# Fitting a nanobody to a beta/gamma crystallin domain

How does a binder grip a surface rich in glycine and proline, where there are few long side chains to hold? This site, on a beta/gamma crystallin domain-containing protein from Streptomycetaceae, mixes exposed backbone with hydrophobic groups and an arginine. A nanobody must cover the nonpolar parts while leaving polar groups with partners or access to water.

All structures and binding outcomes here come from computation, not from experiment.

Target sequence: MNQTSCTTGDLLHIWGHYTRPLISGPSGPFEFCAANAGTMGLGIGAWVDKISTGNNDIQMNDANGATVRISRWNIVTFPNQPPNIASIQIF

Starting nanobody: QVQLQESGGGLVQAGGSLRLSCAASGRTGQIVVMGWFRQAPGKEREFVTAIYFFVDLTNYADSVKGRFTISRDNAKNTAYLQMNSLKPEDTAVYYCAGEVYTYRGGPTFYDYWGQGTQVTVSS

Numbering runs sequentially along each chain and follows no antibody scheme. Each round mutates the current lead, the best design so far.

## Round 1: Y52N

In CDR2, Tyr52 packs against target Tyr18, Arg20 and Pro26, and hydrogen-bonds to Arg20 and the Pro26 backbone. The asparagine variant outperforms the starting design in silico and becomes the current lead. Asn52 keeps only the Pro26 contact, while nanobody Val33 and Phe47 gain packing along target Ser24 to Pro26. A smaller residue may let this stretch settle more comfortably.

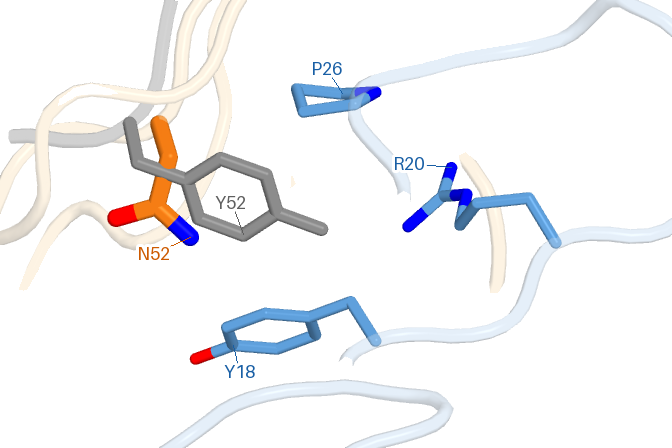
Y52N near Tyr18, Arg20 and Pro26, with the old side chain gray, the new one orange and target residues blue. Only one of the repeated predictions is pictured each time, with dashes for its possible hydrogen bonds; the discussion ignores those that don't recur across predictions.

## Round 2: I51Q

Ile51 of CDR2 only grazes target Pro26. With glutamine here, the design underperforms badly in silico, and no reliable binding pose emerges. This position usually faces the nanobody's core, so a polar amide may unsettle the loop's support.

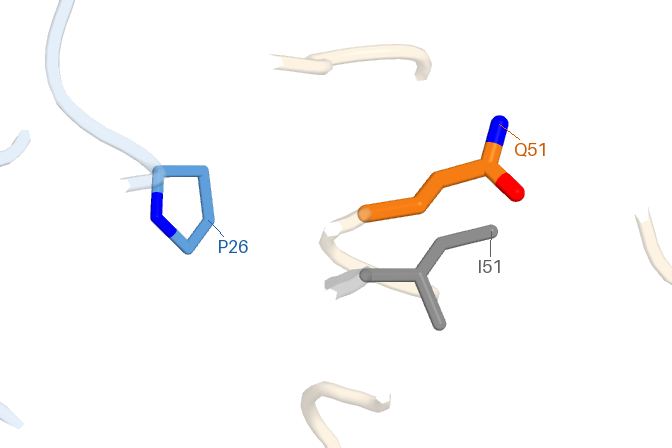
I51Q near target Pro26.

## Round 3: A50Q

Ala50, at the base of CDR2, rests against target Pro26. The variant falls far short of the current lead in silico and cannot be placed with confidence. There is probably too little room for glutamine.

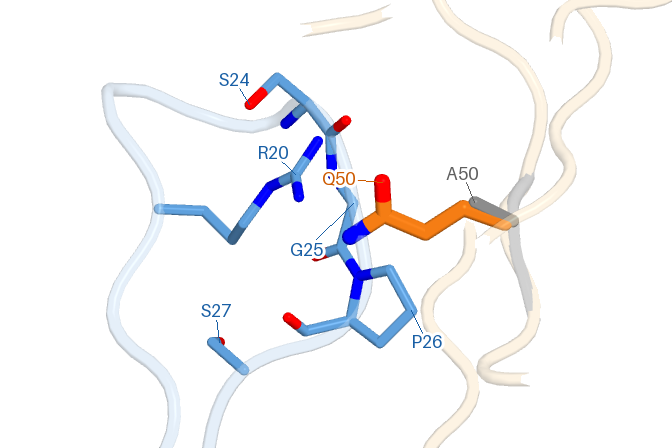
A50Q laid onto the earlier pose, near target Arg20 and Ser24 to Ser27.

## Round 4: V33A

Val33 in CDR1 also touches target Pro26. Trimming it to alanine gives a design that heavily underperforms in silico, without a dependable pose. The two lost methyl groups may support the interface or neighboring loops.

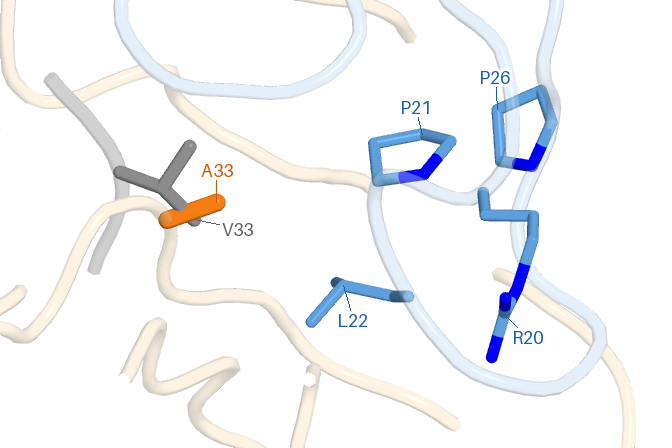
V33A near target Arg20, Pro21, Leu22 and Pro26.

## Round 5: N52D and L57I

In CDR2, Asn52 contacts target Pro26, while Leu57 lies against target Tyr18, Ser27 and Gly28. In silico, the pair underperforms by a wide margin and leaves the pose uncertain. A partly buried charge or branching nearer the backbone could be responsible, but their effects cannot be separated.

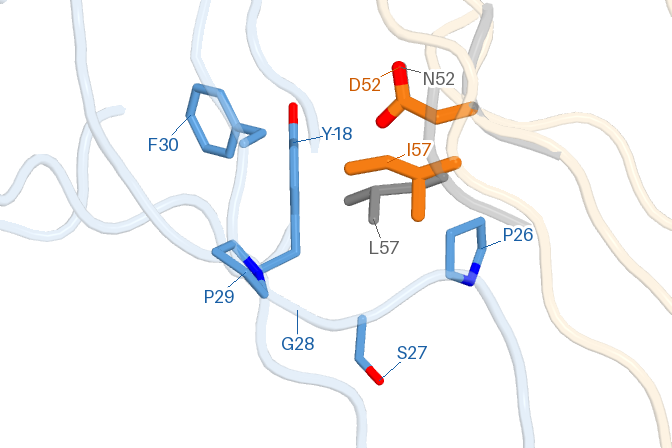
N52D and L57I laid onto the earlier pose, near target Tyr18 and Pro26 to Phe30.

## Round 6: V55L

Val55 of CDR2 packs against target Phe30 and Phe32. Leucine sharply underperforms valine in silico, yielding no convincing pose. Both are hydrophobic, which suggests that this aromatic patch is selective about shape.

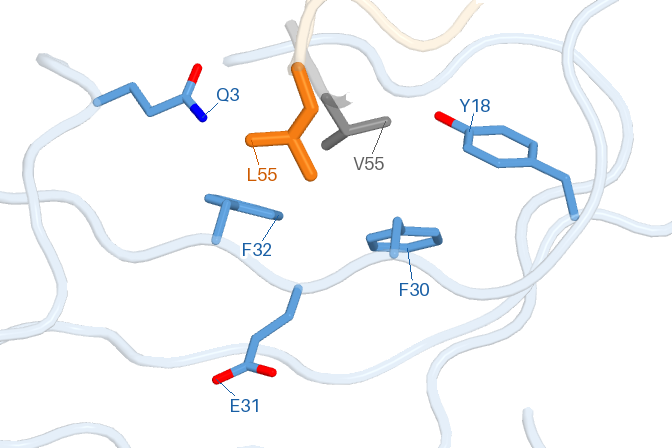
V55L near target Tyr18, Phe30 and Phe32.

## Round 7: F109Y

In the current lead, Phe109 of CDR3 packs only against target Arg20. Adding a hydroxyl produces a variant that outperforms in silico, so Y109's variant takes over as the current lead. Tyr109 contacts target Pro21, Ser24 and Ile44, and nanobody Asn59 gains a hydrogen bond to the target's Leu22 backbone. The hydroxyl has no evident bonding partner, so the benefit may come from how the ring sits.

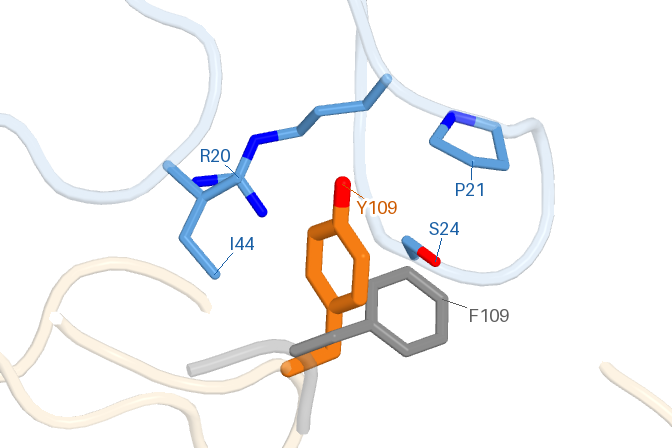
F109Y near target Arg20, Pro21, Ser24 and Ile44.

## Round 8: Q30T and V33A

In CDR1, Gln30 packs on target Met40 and Gly41 and hydrogen-bonds to the Gly41 backbone. Val33 now just brushes target Arg20, Ser24 and Gly25. The double mutant underperforms severely in silico, with no trustworthy pose. V33A did similarly alone on an earlier lead, so it may suffice to explain this.

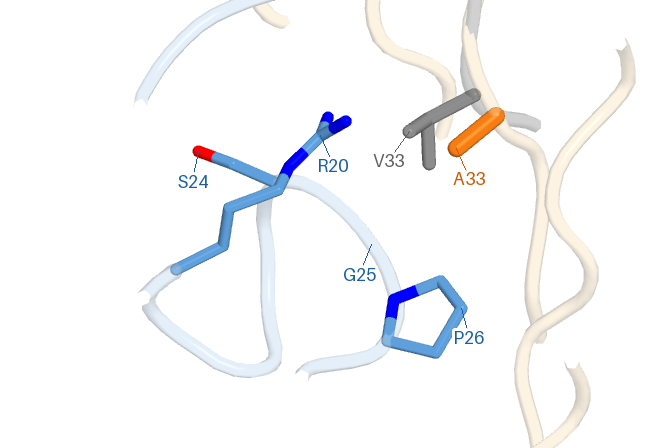
V33A near target Arg20, Ser24, Gly25 and Pro26.

## Round 9: E99D and Y101R

Glu99 of CDR3 forms a salt bridge with target Arg20 and a hydrogen bond to the Ile44 backbone. Nearby Tyr101 covers target Gly41, Ala86 and Ser87. Together, the mutations greatly underperform in silico. Asp99 keeps the salt bridge but loses the hydrogen bond, Arg101 touches only Gly41, and nanobody Gln30 lets go of Gly41. Shorter reach and a missing ring may both contribute.

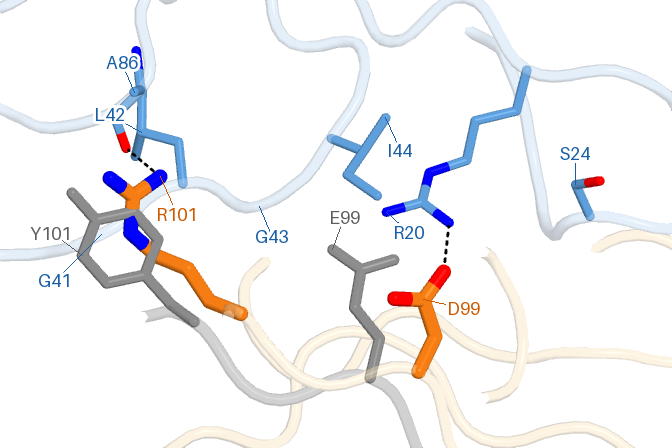
E99D and Y101R near target Arg20, Gly41, Ile44 and Ala86.

## Round 10: V55T and Y110S

Val55 now contacts target Tyr18 and Phe30. Tyr110 in CDR3 packs on target Ile23 and Ser24 and hydrogen-bonds to the Ile23 backbone. The result underperforms the current lead by far in silico and has no settled pose. Both mutations trade nonpolar surface for small polar groups, and either could be costly.

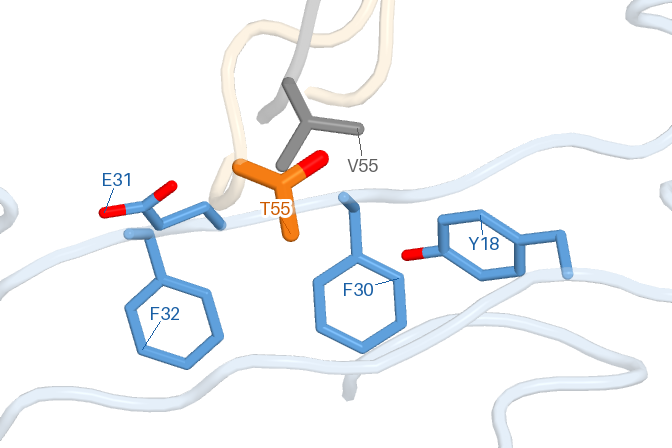
V55T near target Tyr18, Phe30 and Phe32.

## Round 11: L57V

Leu57 spans target Tyr18, Pro26 and Gly28. Valine underperforms it in silico. Val57 keeps those partners and adds Ser27 and Phe30, but nanobody Asn59 loses its bond to target Leu22. The shorter side chain may draw the loop in at the expense of contacts elsewhere.

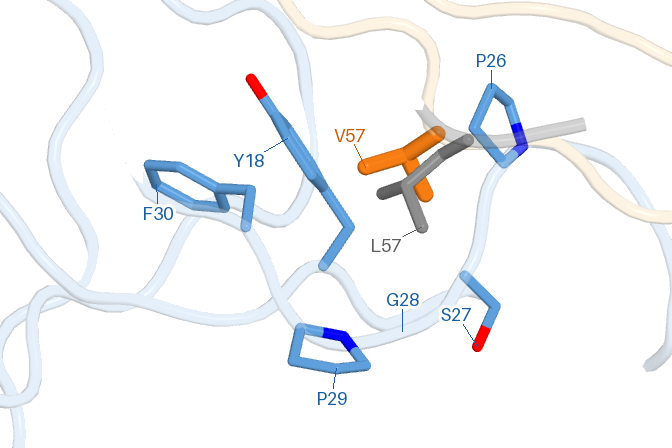
L57V near target Tyr18 and Pro26 to Phe30.

## Round 12: A50L and T58D

In CDR2, Ala50 now skims target Gly25 and Pro26, and Thr58 lightly touches Pro26. This combination underperforms drastically in silico, with its placement unresolved. Crowding at position 50 would agree with A50Q, although the new charge could also matter.

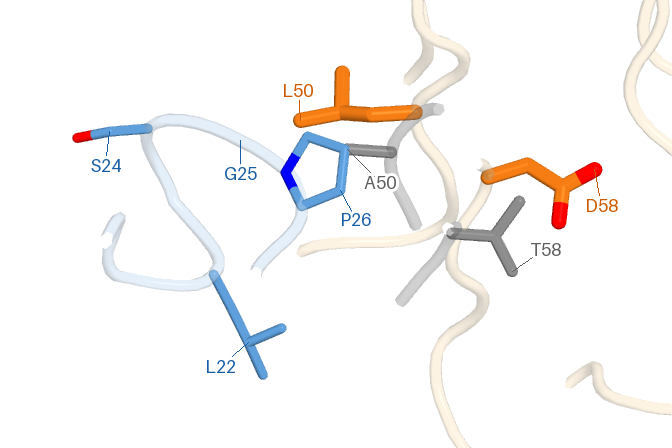
A50L and T58D near target Leu22 and Ser24 to Pro26.

## Round 13: V33Y

Val33 has only glancing contact with target Arg20, Ser24 and Gly25. In silico, the tyrosine variant substantially underperforms. Tyr33 packs on target Tyr18, Arg20 and Pro26 and bonds to the Pro26 backbone, much as Tyr52 once did, while nanobody Phe47 and Asn59 lose contact with target Leu22. With alanine also disfavored, this position seems to need an intermediate size.

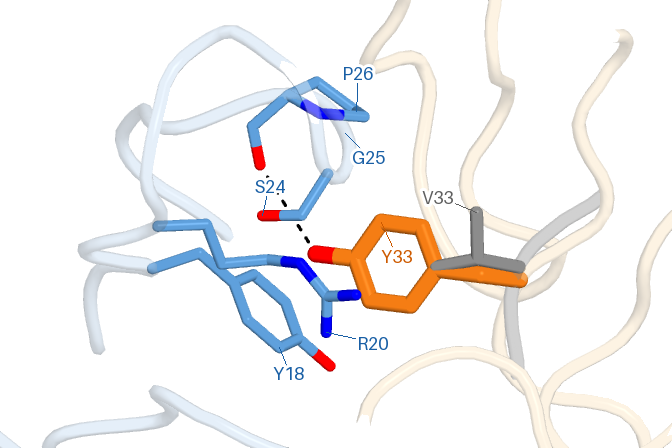
V33Y near target Tyr18, Arg20 and Pro26.

## Round 14: Q30T

Gln30, which holds target Met40 and Gly41, is now mutated alone. The variant underperforms in silico. Thr30 makes no persistent target contact, probably because it is too short to reach the backbone that glutamine's amide bonds to.

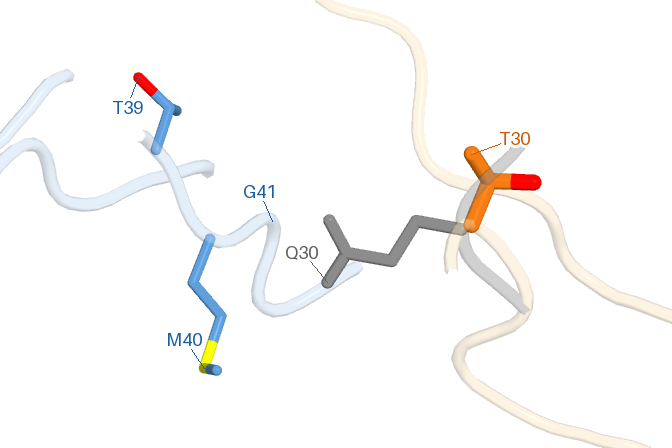
Q30T near target Thr39, Met40 and Gly41.

## Round 15: Y109W

Tyr109 sits against target Pro21, Ser24 and Ile44. Enlarging the ring leads to steep underperformance in silico. Trp109 exchanges Ser24 for Arg20, while nanobody Phe47 and Asn59 lose their hold on target Leu22. The bulkier indole may shift the whole interface.

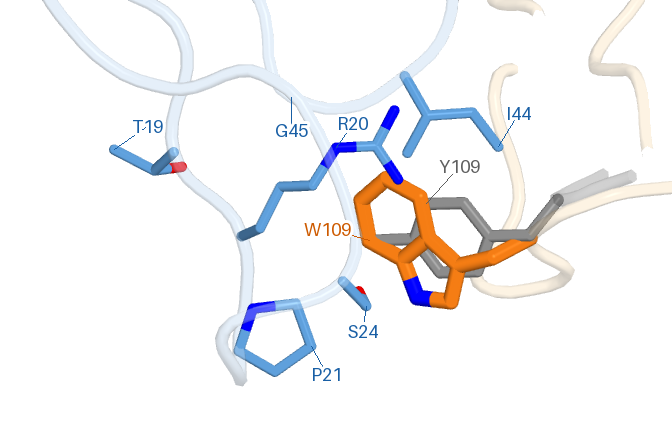
Y109W near target Arg20, Pro21, Ser24 and Ile44.

## Round 16: Y109K

The same Tyr109, with its three target partners, becomes lysine. This variant underperforms in silico, though less severely than the tryptophan one. Lys109 finds no lasting contact. It lacks a flat packing face, and target Arg20 may repel its charge.

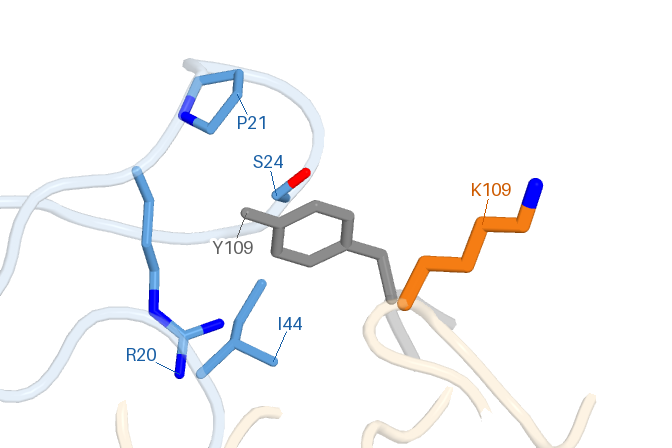
Y109K near target Arg20, Pro21, Ser24 and Ile44.

## Round 17: F54L and Y101F

Phe54 of CDR2 packs on target Met40 and Leu42, and its backbone hydrogen-bonds to target Gln3. Tyr101 covers target Gly41, Ala86 and Ser87. The pair outperforms in silico, and both mutations enter the current lead. Leu54 preserves its predecessor's contacts, while Phe101 keeps Gly41 and Ser87. The contacts do not explain the gain, and neither mutation can be credited alone.

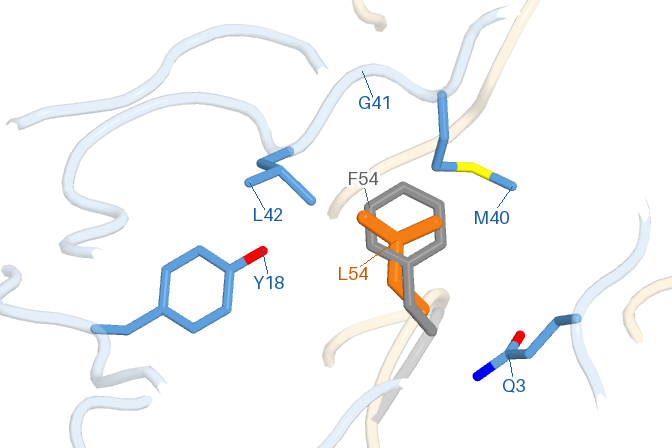
F54L near target Gln3, Met40 and Leu42.

## Round 18: N52Y

Asn52, now touching target Tyr18, reverts to the original tyrosine. The reversion strongly underperforms in silico. Tyr52 recovers its packing and both hydrogen bonds, but nanobody Val55 and Leu57 lose target Tyr18, and Leu54 loses target Leu42. The large ring apparently makes its contacts at its neighbors' expense.

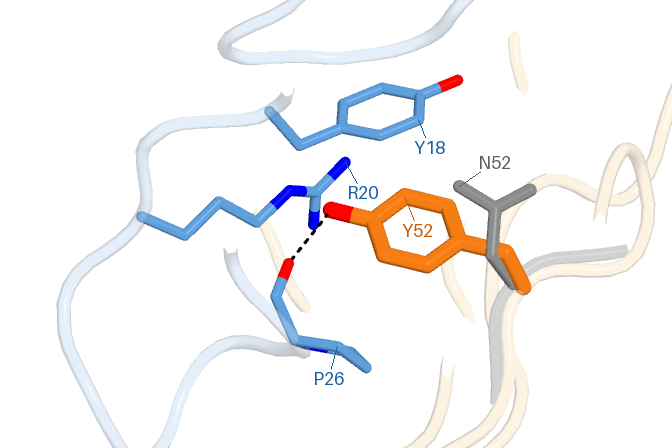
N52Y near target Tyr18, Arg20 and Pro26.

## Round 19: L57P and F101L

Leu57 contacts target Tyr18, Pro26 and Gly28, and Phe101 lies on target Gly41 and Ser87. Far behind the current lead in silico, the double mutant has no well-defined pose. Proline may distort CDR2 and leucine may cover the flat patch poorly, but neither is tested alone.

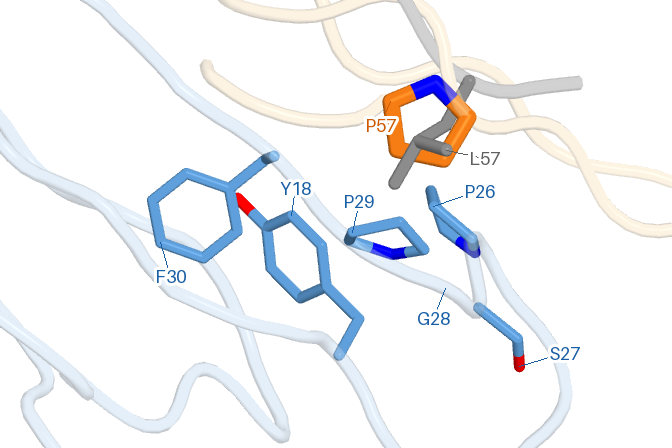
L57P near target Tyr18 and Pro26 to Phe30.

## The resulting design

The best design comes from round 17 and carries Y52N, F54L, Y101F and F109Y. It far outperforms the starting nanobody in silico, with a confidently predicted interface.

Final sequence: QVQLQESGGGLVQAGGSLRLSCAASGRTGQIVVMGWFRQAPGKEREFVTAINFLVDLTNYADSVKGRFTISRDNAKNTAYLQMNSLKPEDTAVYYCAGEVFTYRGGPTYYDYWGQGTQVTVSS

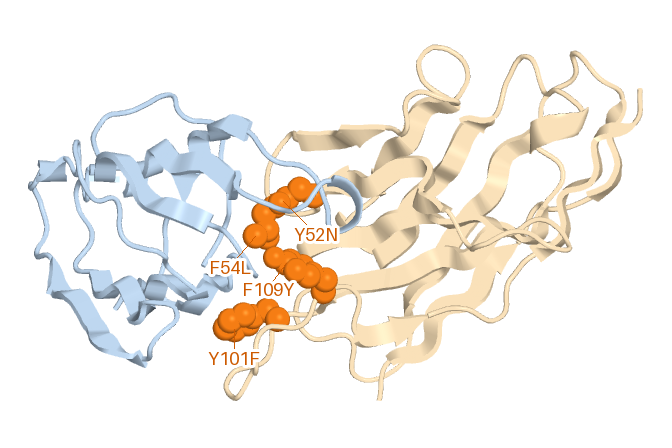
The final complex, with the target pale blue, the nanobody pale orange and the changed side chains as orange spheres.

## What this target wants

The predictions favor polar side chains that reach the target's exposed backbone. Nanobody Gln30 bonds to Gly41, Asn59 to Leu22 and Gly25, and Tyr110 to Ile23, while Glu99 bonds to Ile44 and pairs with Arg20.

For packing, they favor moderate aliphatic residues in CDR2: Leu54 against target Met40 and Leu42, Val55 against Tyr18 and Phe30, and Leu57 across Tyr18, Pro26 and Gly28. In CDR3, the preferred design has single aromatic rings, with Phe101 over target Gly41 and Ser87, and Tyr109 among Arg20, Pro21, Ser24 and Ile44.

Near target Pro26, the predictions favor keeping the nanobody's compact Val33, Ala50 and Asn52, along with the supporting Ile51. They disfavor added bulk there, trimming Val33, shortening Gln30 or Leu57, and tryptophan or lysine at position 109. A residue that makes more contacts can still lower predicted binding, so judge it also by what its neighbors give up.